# Substitutions in an antibody Fv directed at a bacterial four-helix bundle protein

The target was a bacterial four-helix bundle protein with the sequence: MANAKQIEFKKRLYRFVLRLIKFIENLKKTQTSRIISDQLLRSGTGILGTYIEGLSSSSKREYTNYFNYSLKSANESKAWVSILKDTGNGDRKEADWILKELEEYSKIFASSILTLKGKK

The starting binder was an antibody Fv with the sequence: VH: EVKLVESGGDLVKPGGSLKLSCAASGFTFSDYYMSWVRQTPDKRLEWVATIDDTGVSTYYPDSVKGRFTISRDNAKNTLYLQMSSLKSEDTAMYYCARGKKPDYYYFLYWGQGTTVTVSS VL: DIELTQSPSSLTVTAGEKVTMSCKSSQSLFNQILEINDLTWYQQKPGQPPKLLIYWASIRESGVPDRFTGSGSGRDFTLTISSVQAEDLAVYYCQNDYSYPLTFGAGTKLELK

In silico complex, binder last:
């Protein structure tokens, strides 16, 4: 069974995705917001999806590759949320919360990749 | 040390109003969902309200929806419950509660409670 | 709404005995994405607020003695105390933390002879 820290982080990502969906559902219904939010939904859910896939990895290299995908998805999501925030779309407090969480995920995944490569 | 201290419980008549407060310390209050849970005289536990960390989303059971309003002041580290149209079945010990993690719905920390009595 | 049915409503036992109590849910509490059961157990001693014992159906909170064991999955959950001690006199509640509204069972009262 996965240890408690892995389950806690998976739950954090799961809860993050649910809160992200609520943020997207509350956006103004414009063509621009629809297009950007489709990208954000894919990249945001991708953080959780690739993390879950990585938990099934059979090698250190495969595990590292999935963490790299999760890291890239977190960074992509920051860009989309930043654009929505800077164009005045969506609740600003929620956007700030999402950006803060995404920065933490980027740090967590980057640190995990360094550890897997023997840099820590 | 996490500490939650409720206040504002009183004896009120049916149809009356009352505002409860919960002073929080020992953690970053603005990072956490907060909840009210009550215990009726027959010792049953009932969830009453939850508010997210930004104050944007609130949640209630049907039994109090429309009569109770949960709110928070993150600058004062204080949670509130505004109760109106009080009924005898609202008589209970009211607890302020916080989860183990920021957005968890099971409660690691509880205050000592404040008693609300609704009686003619 | 998820209804939790606890049985028995009360137990009277001798110190050192094994105690088992049940919590049955009207709906499955198993989250297929997280692979956990969102069922929580609390202990409440007289004059105190509830104390978290077990989360995710089977994980003991820090500081909870290992004589307390949570088990079960889906809709059927059990709390077991392997050798009851005097300080275990309390009411035990289960809680749904799967979906709103959050709901509690009515409790099982543990008494010593």
């Amino acid at each position: 069974m996965a240890n408690a820290k892995q389950i806690e982080f998976k739950k954090r990502l799961y809860r993050f995705v649910l809160r992200l969906i609520k943020f997207i559902e509350n956006l103004k219904k414009t063509q621009t917001s629809r297009i950007i939010s489709d990208q954000l939904l894919r990249s945001g859910t991708g953080i959780l999806g690739t993390y879950i896939e990585g938990l099934s990895s059979s090698s250190k290299r495969e595990y590292t590759n999935y963490f790299n995908y999760s890291l890239k998805s977190a960074n992509e999501s920051k860009a989309w949320v930043s654009i929505l925030k800077d164009t005045g779309n969506g609740d600003r407090k929620e956007a700030d919360w999402i950006l803060k969480e995404l920065e933490e995920y980027s740090k967590i995944f980057a640190s995990s990749i360094l550890t897997l490569k023997g840099k820590k | 040390e996490v500490k939650l201290v409720e206040s504002g419980g009183d004896l009120v008549k049916p149809g009356g109003s009352l505002k409860l407060s919960c002073a929080a310390s020992g953690f970053t209050f603005s990072d956490y969902y907060m909840s009210w849970v009550r215990q009726t005289p027959d010792k049953r536990l009932e969830w009453v309200a939850t508010i997210d960390d930004t104050g944007v989303s609130t949640y209630y059971p049907d039994s109090v929806k429309g009569r109770f309003t949960i709110s928070r002041d993150n600058a004062k580290n204080t949670l509130y419950l505004q109760m109106s149209s009080l009924k005898s079945e609202d008589t209970a010990m009211y607890y302020c509660a916080r989860g183990k993690k920021p957005d968890y719905y099971y409660f690691l920390y509880w205050g000592q409670g404040t008693t609300v009595t609704v009686s003619s | 709404d998820i209804e939790l049915t606890q049985s028995p409503s009360s137990l009277t036992v001798t110190a050192g005995e094994k105690v088992t109590m049940s919590c049955k849910s009207s709906q499955s509490l198993f989250n297929q994405i997280l692979e956990i059961n969102d069922l929580t157990w609390y202990q409440q001693k007289p004059g105190q607020p509830p104390k978290l014992l077990i989360y995710w159906a089977s994980i003991r909170e820090s500081g909870v003695p290992d004589r307390f064991t949570g088990s079960g999955s889906g809709r059927d959950f059990t709390l077991t105390i392997s050798s009851v001690q005097a300080e275990d006199l309390a009411v035990y509640y289960c809680q749904n933390d799967y979906s709103y509204p959050l709901t509690f069972g009515a409790g099982t009262k543990l008494e010593l002879k």

The site was largely helical and rich in charged residues. The light chain faced target I7, E8, K10, K11 and Y14, while the heavy chain reached from E8, K11 and R15 to R19, K22 and the stretch from K93 to K100. Numbering is sequential along each chain. All structures and binding outcomes described here were computed, not measured.

## Heavy-chain D to N at position 103 and Y to S at position 104

In CDR-H3, heavy-chain D103 engaged target R15 through a salt bridge, a backbone hydrogen bond and packing, while Y104 rested against target K11. According to the model, replacing both probably impaired recognition severely, and the starting design was retained. No reliable pose emerged, and the two effects could not be separated.

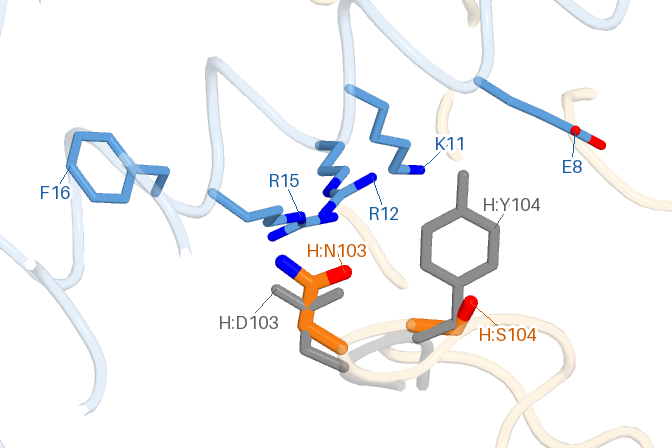
Heavy-chain D to N at position 103 and Y to S at position 104 near target K11 and R15, with old side chains gray, new ones orange and target residues blue. Each close-up shows one of several predicted models, with close polar atoms joined by dashes; the description keeps to bonds found in a majority of the models.

## Heavy-chain D to N at position 103 and light-chain I to L at position 33

The same heavy-chain substitution was paired with one at light-chain I33, which lay against target Y14. Predicted binding fell sharply, again without a dependable pose, and the variant was dropped. The shared loss of charge opposite target R15 was a plausible cause, though neither variant isolated it.

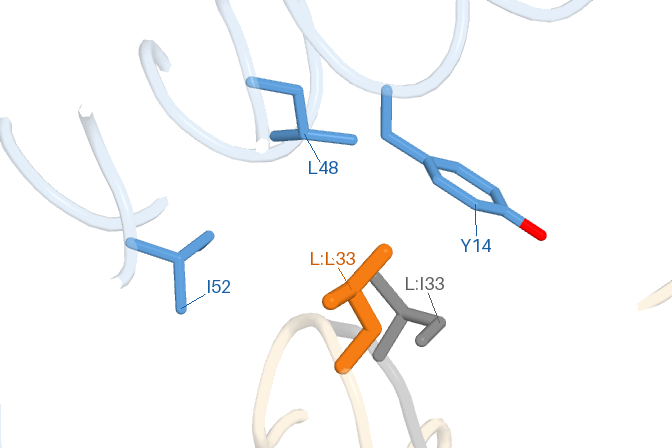
Light-chain I to L at position 33, with target Y14, L48 and I52.

## Light-chain I to F at position 36

Light-chain I36, in CDR-L1, made a nonpolar contact with target I7. Overall, the phenylalanine variant was predicted to bind more weakly and was set aside. It could not be placed with confidence, so poor accommodation of the larger ring remained a conjecture.

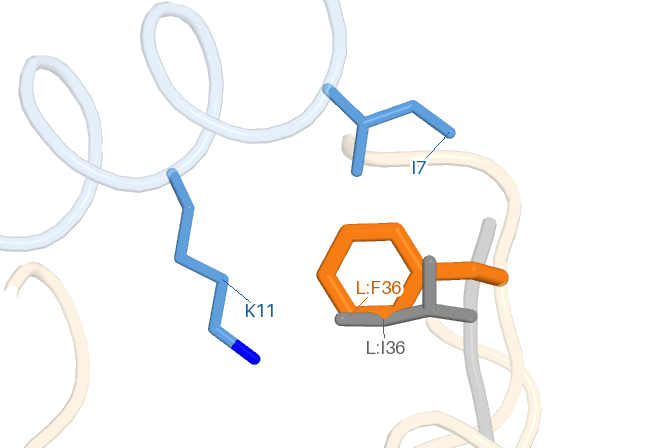
Light-chain I to F at position 36, with target I7 and K11.

## Heavy-chain Y to F at position 105

Heavy-chain Y105 lay against target R15 and hydrogen-bonded to it. With phenylalanine, the modelled interaction roughly matched that of the starting design, which remained the best so far. The packing survived without the hydrogen bond, suggesting that the hydroxyl contributed little.

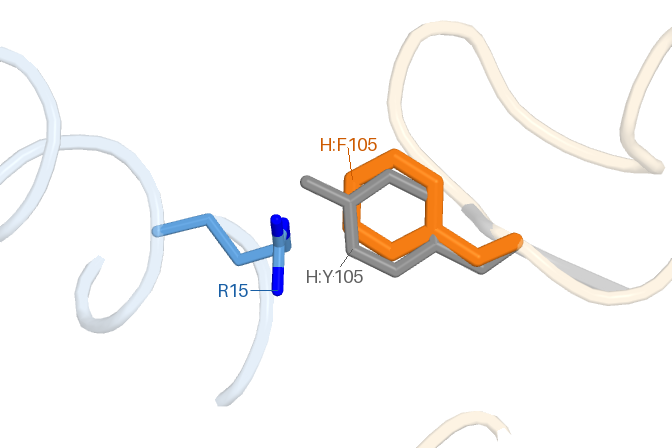
Heavy-chain Y to F at position 105, with target R15.

## Heavy-chain Y to W at position 33 and S to W at position 57

Heavy-chain Y33, in CDR-H1, only grazed target R15 and R19, while S57, in CDR-H2, hydrogen-bonded to target K22. Introducing both tryptophans increased predicted affinity, and the pair was carried forward.

Heavy-chain W33 remained peripheral, but W57 packed against target K22 and N26 and hydrogen-bonded to E94. Heavy-chain V56 also gained contact with target D91. An indole offers both a broad surface and a hydrogen-bond donor, which may have suited this polar patch, although neither substitution was tested alone.

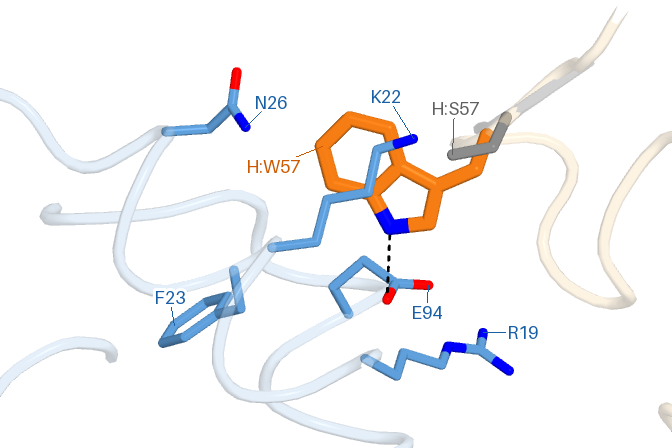
Heavy-chain S to W at position 57, with target K22, N26 and E94.

## Heavy-chain D to N at position 103

In the new background, heavy-chain D103 still held target R15 as before. Asparagine alone lowered the computed affinity and was not adopted. It stayed against R15 but lost the salt bridge and backbone hydrogen bond. Because the two side chains are similar in size, the result pointed to a need for negative charge.

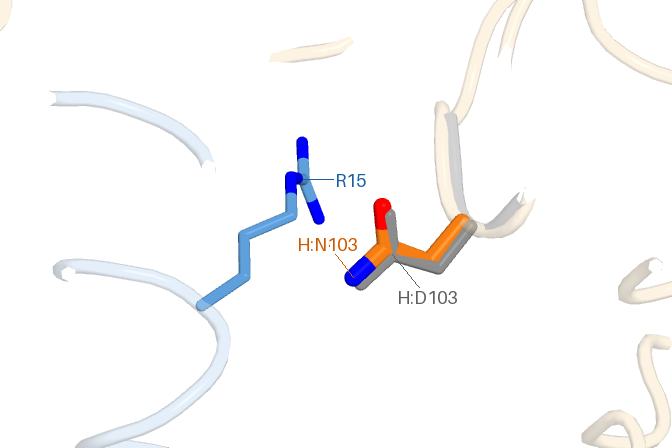
Heavy-chain D to N at position 103, with target R15.

## Heavy-chain V to R at position 56

Heavy-chain V56 sat against target D91 and E94. The model indicated that arginine probably impaired recognition, so valine stayed. Arginine preserved both contacts and added a salt bridge to D91, but heavy-chain W57 lost its hydrogen bond to target E94. The new ion pair may not have repaid the disturbance to its neighbour.

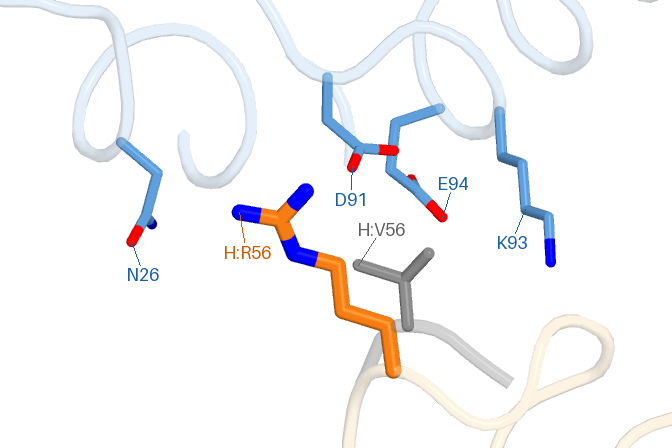
Heavy-chain V to R at position 56, with target D91 and E94.

## Heavy-chain Y to E at position 59

Heavy-chain Y59 hydrogen-bonded to target K22. With glutamate, predicted binding went down, and tyrosine was retained. A salt bridge to K22 formed and light-chain W56 gained contact with target K11, while heavy-chain Y105 lost its hydrogen bond to target R15. That bond had earlier seemed dispensable, so the contacts did not readily explain the decline.

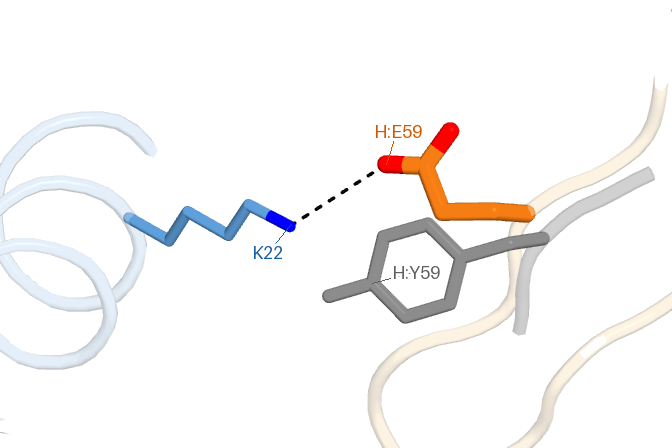
Heavy-chain Y to E at position 59, with target K22.

## Heavy-chain D to T at position 52 and T to W at position 54

Heavy-chain D52 formed a salt bridge with target R19 but lay near the like-charged E94. Heavy-chain T54 touched target K93 and hydrogen-bonded to E94. All told, the double variant was predicted to bind more strongly and became the best design so far.

Heavy-chain T52 scarcely reached target R19, W54 kept only the packing against target K93, and heavy-chain D53 lost a hydrogen bond to target W97. Relief of charge repulsion, a broader surface against the lysine, or both may have outweighed the lost polar contacts.

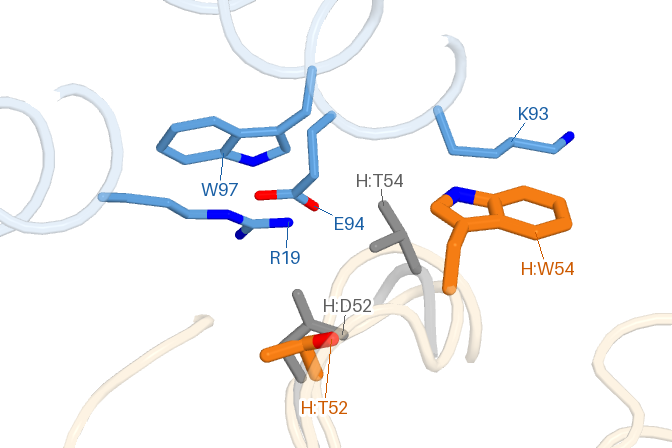
Heavy-chain D to T at position 52 and T to W at position 54, with target R19, K93, E94 and W97.

## Light-chain N to W at position 31

Light-chain N31 made only glancing contact with target Y14. Carrying tryptophan, the binder formed a much weaker modelled interaction than the best design so far, and the variant was discarded. The indole packed against Y14, and light-chain I36 gained contact with target K11. These added contacts left the large loss unexplained.

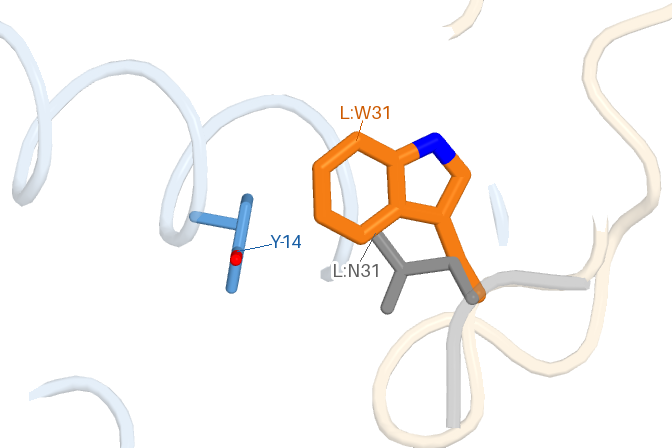
Light-chain N to W at position 31, with target Y14.

## Heavy-chain D to S at position 53 and D to V at position 103

Heavy-chain D53 paired with target R19, close to the acidic E94, while heavy-chain D103 paired with target R15. Introducing the two neutral residues greatly decreased predicted affinity, and both aspartates were kept. No trustworthy pose was obtained. Depriving two arginines of their acidic partners was a likely cause, though the share due to position 53 was unknown.

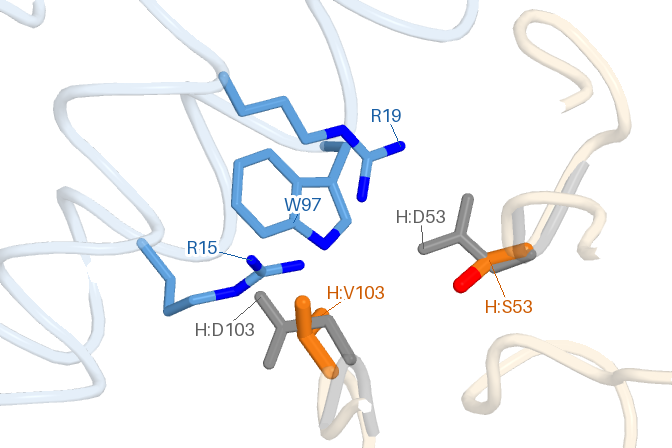
Heavy-chain D to S at position 53 and D to V at position 103, laid onto the earlier design's pose, with target R15, R19 and W97.

## Heavy-chain D to E at position 103 and light-chain D to L at position 38

Heavy-chain D103 and light-chain D38 formed salt bridges with target R15 and K11, respectively. Replacing them lowered the computed affinity steeply, and the variant, whose pose was uncertain, was rejected. Glutamate preserves charge but lengthens the side chain, whereas leucine removes the charge, so either could have disrupted an ion pair.

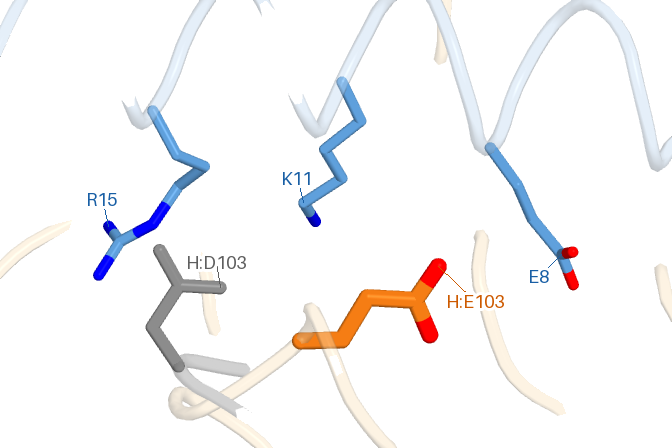
Heavy-chain D to E at position 103, laid onto the earlier design's pose, with target E8, K11 and R15.

## Heavy-chain W to F at position 54 and Y to Q at position 104

Heavy-chain W54 and Y104 rested against target K93 and K11, respectively. In the model, these substitutions probably impaired recognition, and neither was kept. Heavy-chain F54 contacted target K93 and W97, while Q104 exchanged its packing for a hydrogen bond to target E8. Heavy-chain K101 also gained packing against E8, as did light-chain I36 against target K11. Reduced aromatic surface beside the lysines may have mattered, but the contacts gave no clear answer.

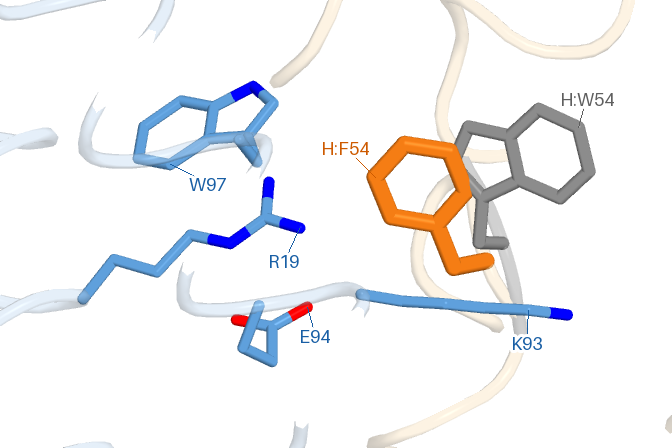
Heavy-chain W to F at position 54, with target K93 and W97.

## Heavy-chain K to P at position 101

Heavy-chain K101 formed a salt bridge with target E8. With proline, predicted binding went up, and the substitution was carried forward.

Proline hardly touched E8, but contacts shifted widely. Heavy-chain P102, W33 and W57 gained packing against target E8, R19 and E94, respectively. Heavy-chain Y104 lost its packing against target K11, and heavy-chain D103 kept only the salt bridge among its contacts with target R15. Proline restricts the backbone and may have favored a CDR-H3 shape that seated the whole binder better.

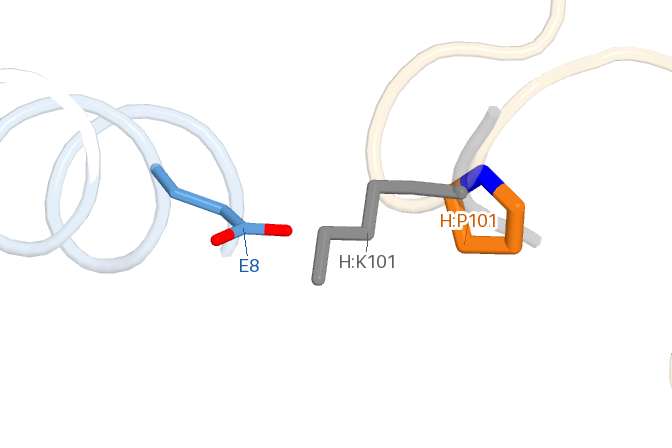
Heavy-chain K to P at position 101, with target E8.

## Light-chain L to I at position 34

Light-chain L34 nestled against target K10, K11 and Y14 and made a backbone hydrogen bond to K10. The isoleucine variant was predicted to bind more strongly and was adopted. It preserved all those contacts, while light-chain N31 settled against target Y14 and heavy-chain P102 lost its packing against target E8. Branching nearer the backbone may have adjusted the fit of CDR-L1.

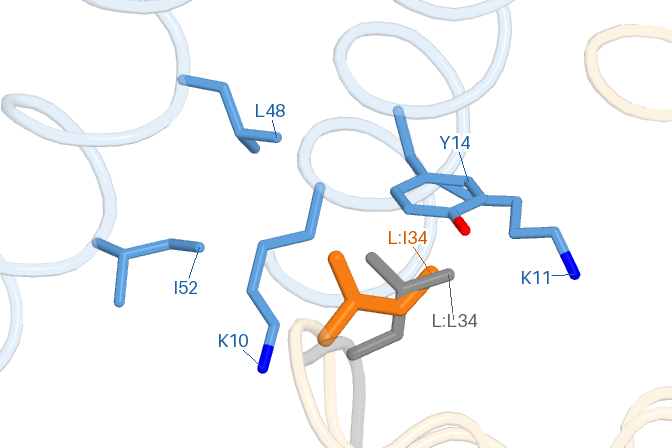
Light-chain L to I at position 34, with target K10, K11 and Y14.

## The final design and the preferences of the target

The best design overall carried heavy-chain W33, T52, W54, W57 and P101, together with light-chain I34. It was predicted to bind far better than the starting design, through a confidently modelled interface.

Its sequence was: VH: EVKLVESGGDLVKPGGSLKLSCAASGFTFSDYWMSWVRQTPDKRLEWVATITDWGVWTYYPDSVKGRFTISRDNAKNTLYLQMSSLKSEDTAMYYCARGKPPDYYYFLYWGQGTTVTVSS VL: DIELTQSPSSLTVTAGEKVTMSCKSSQSLFNQIIEINDLTWYQQKPGQPPKLLIYWASIRESGVPDRFTGSGSGRDFTLTISSVQAEDLAVYYCQNDYSYPLTFGAGTKLELK

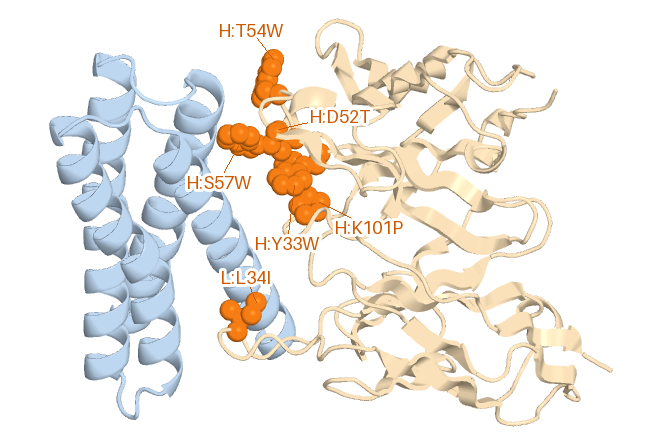
The final complex, with the target pale blue, the binder pale orange and side chains that differ from the start as orange spheres.

The predictions favored acidic side chains opposite the target's basic residues: heavy-chain D103 at K11 and R15, heavy-chain D53 at R19, and light-chain D38 at K11. The evidence was firmest for D103, the only one changed alone. Around these they favored heavy-chain aromatics, with W57 against target K22, N26 and E94, W54 against K93, W33 against R19, and either tyrosine or phenylalanine at position 105 against R15. The tryptophans, like neutral T52, were supported only in pairs. Proline suited heavy-chain position 101, and isoleucines at light-chain positions 34 and 36 suited the target surface from I7 to Y14.

The predictions disfavored neutralizing heavy-chain D103, placing bulky rings at light-chain positions 31 or 36, and introducing arginine at heavy-chain position 56 or glutamate at 59, even though each of those charges found a partner on the target.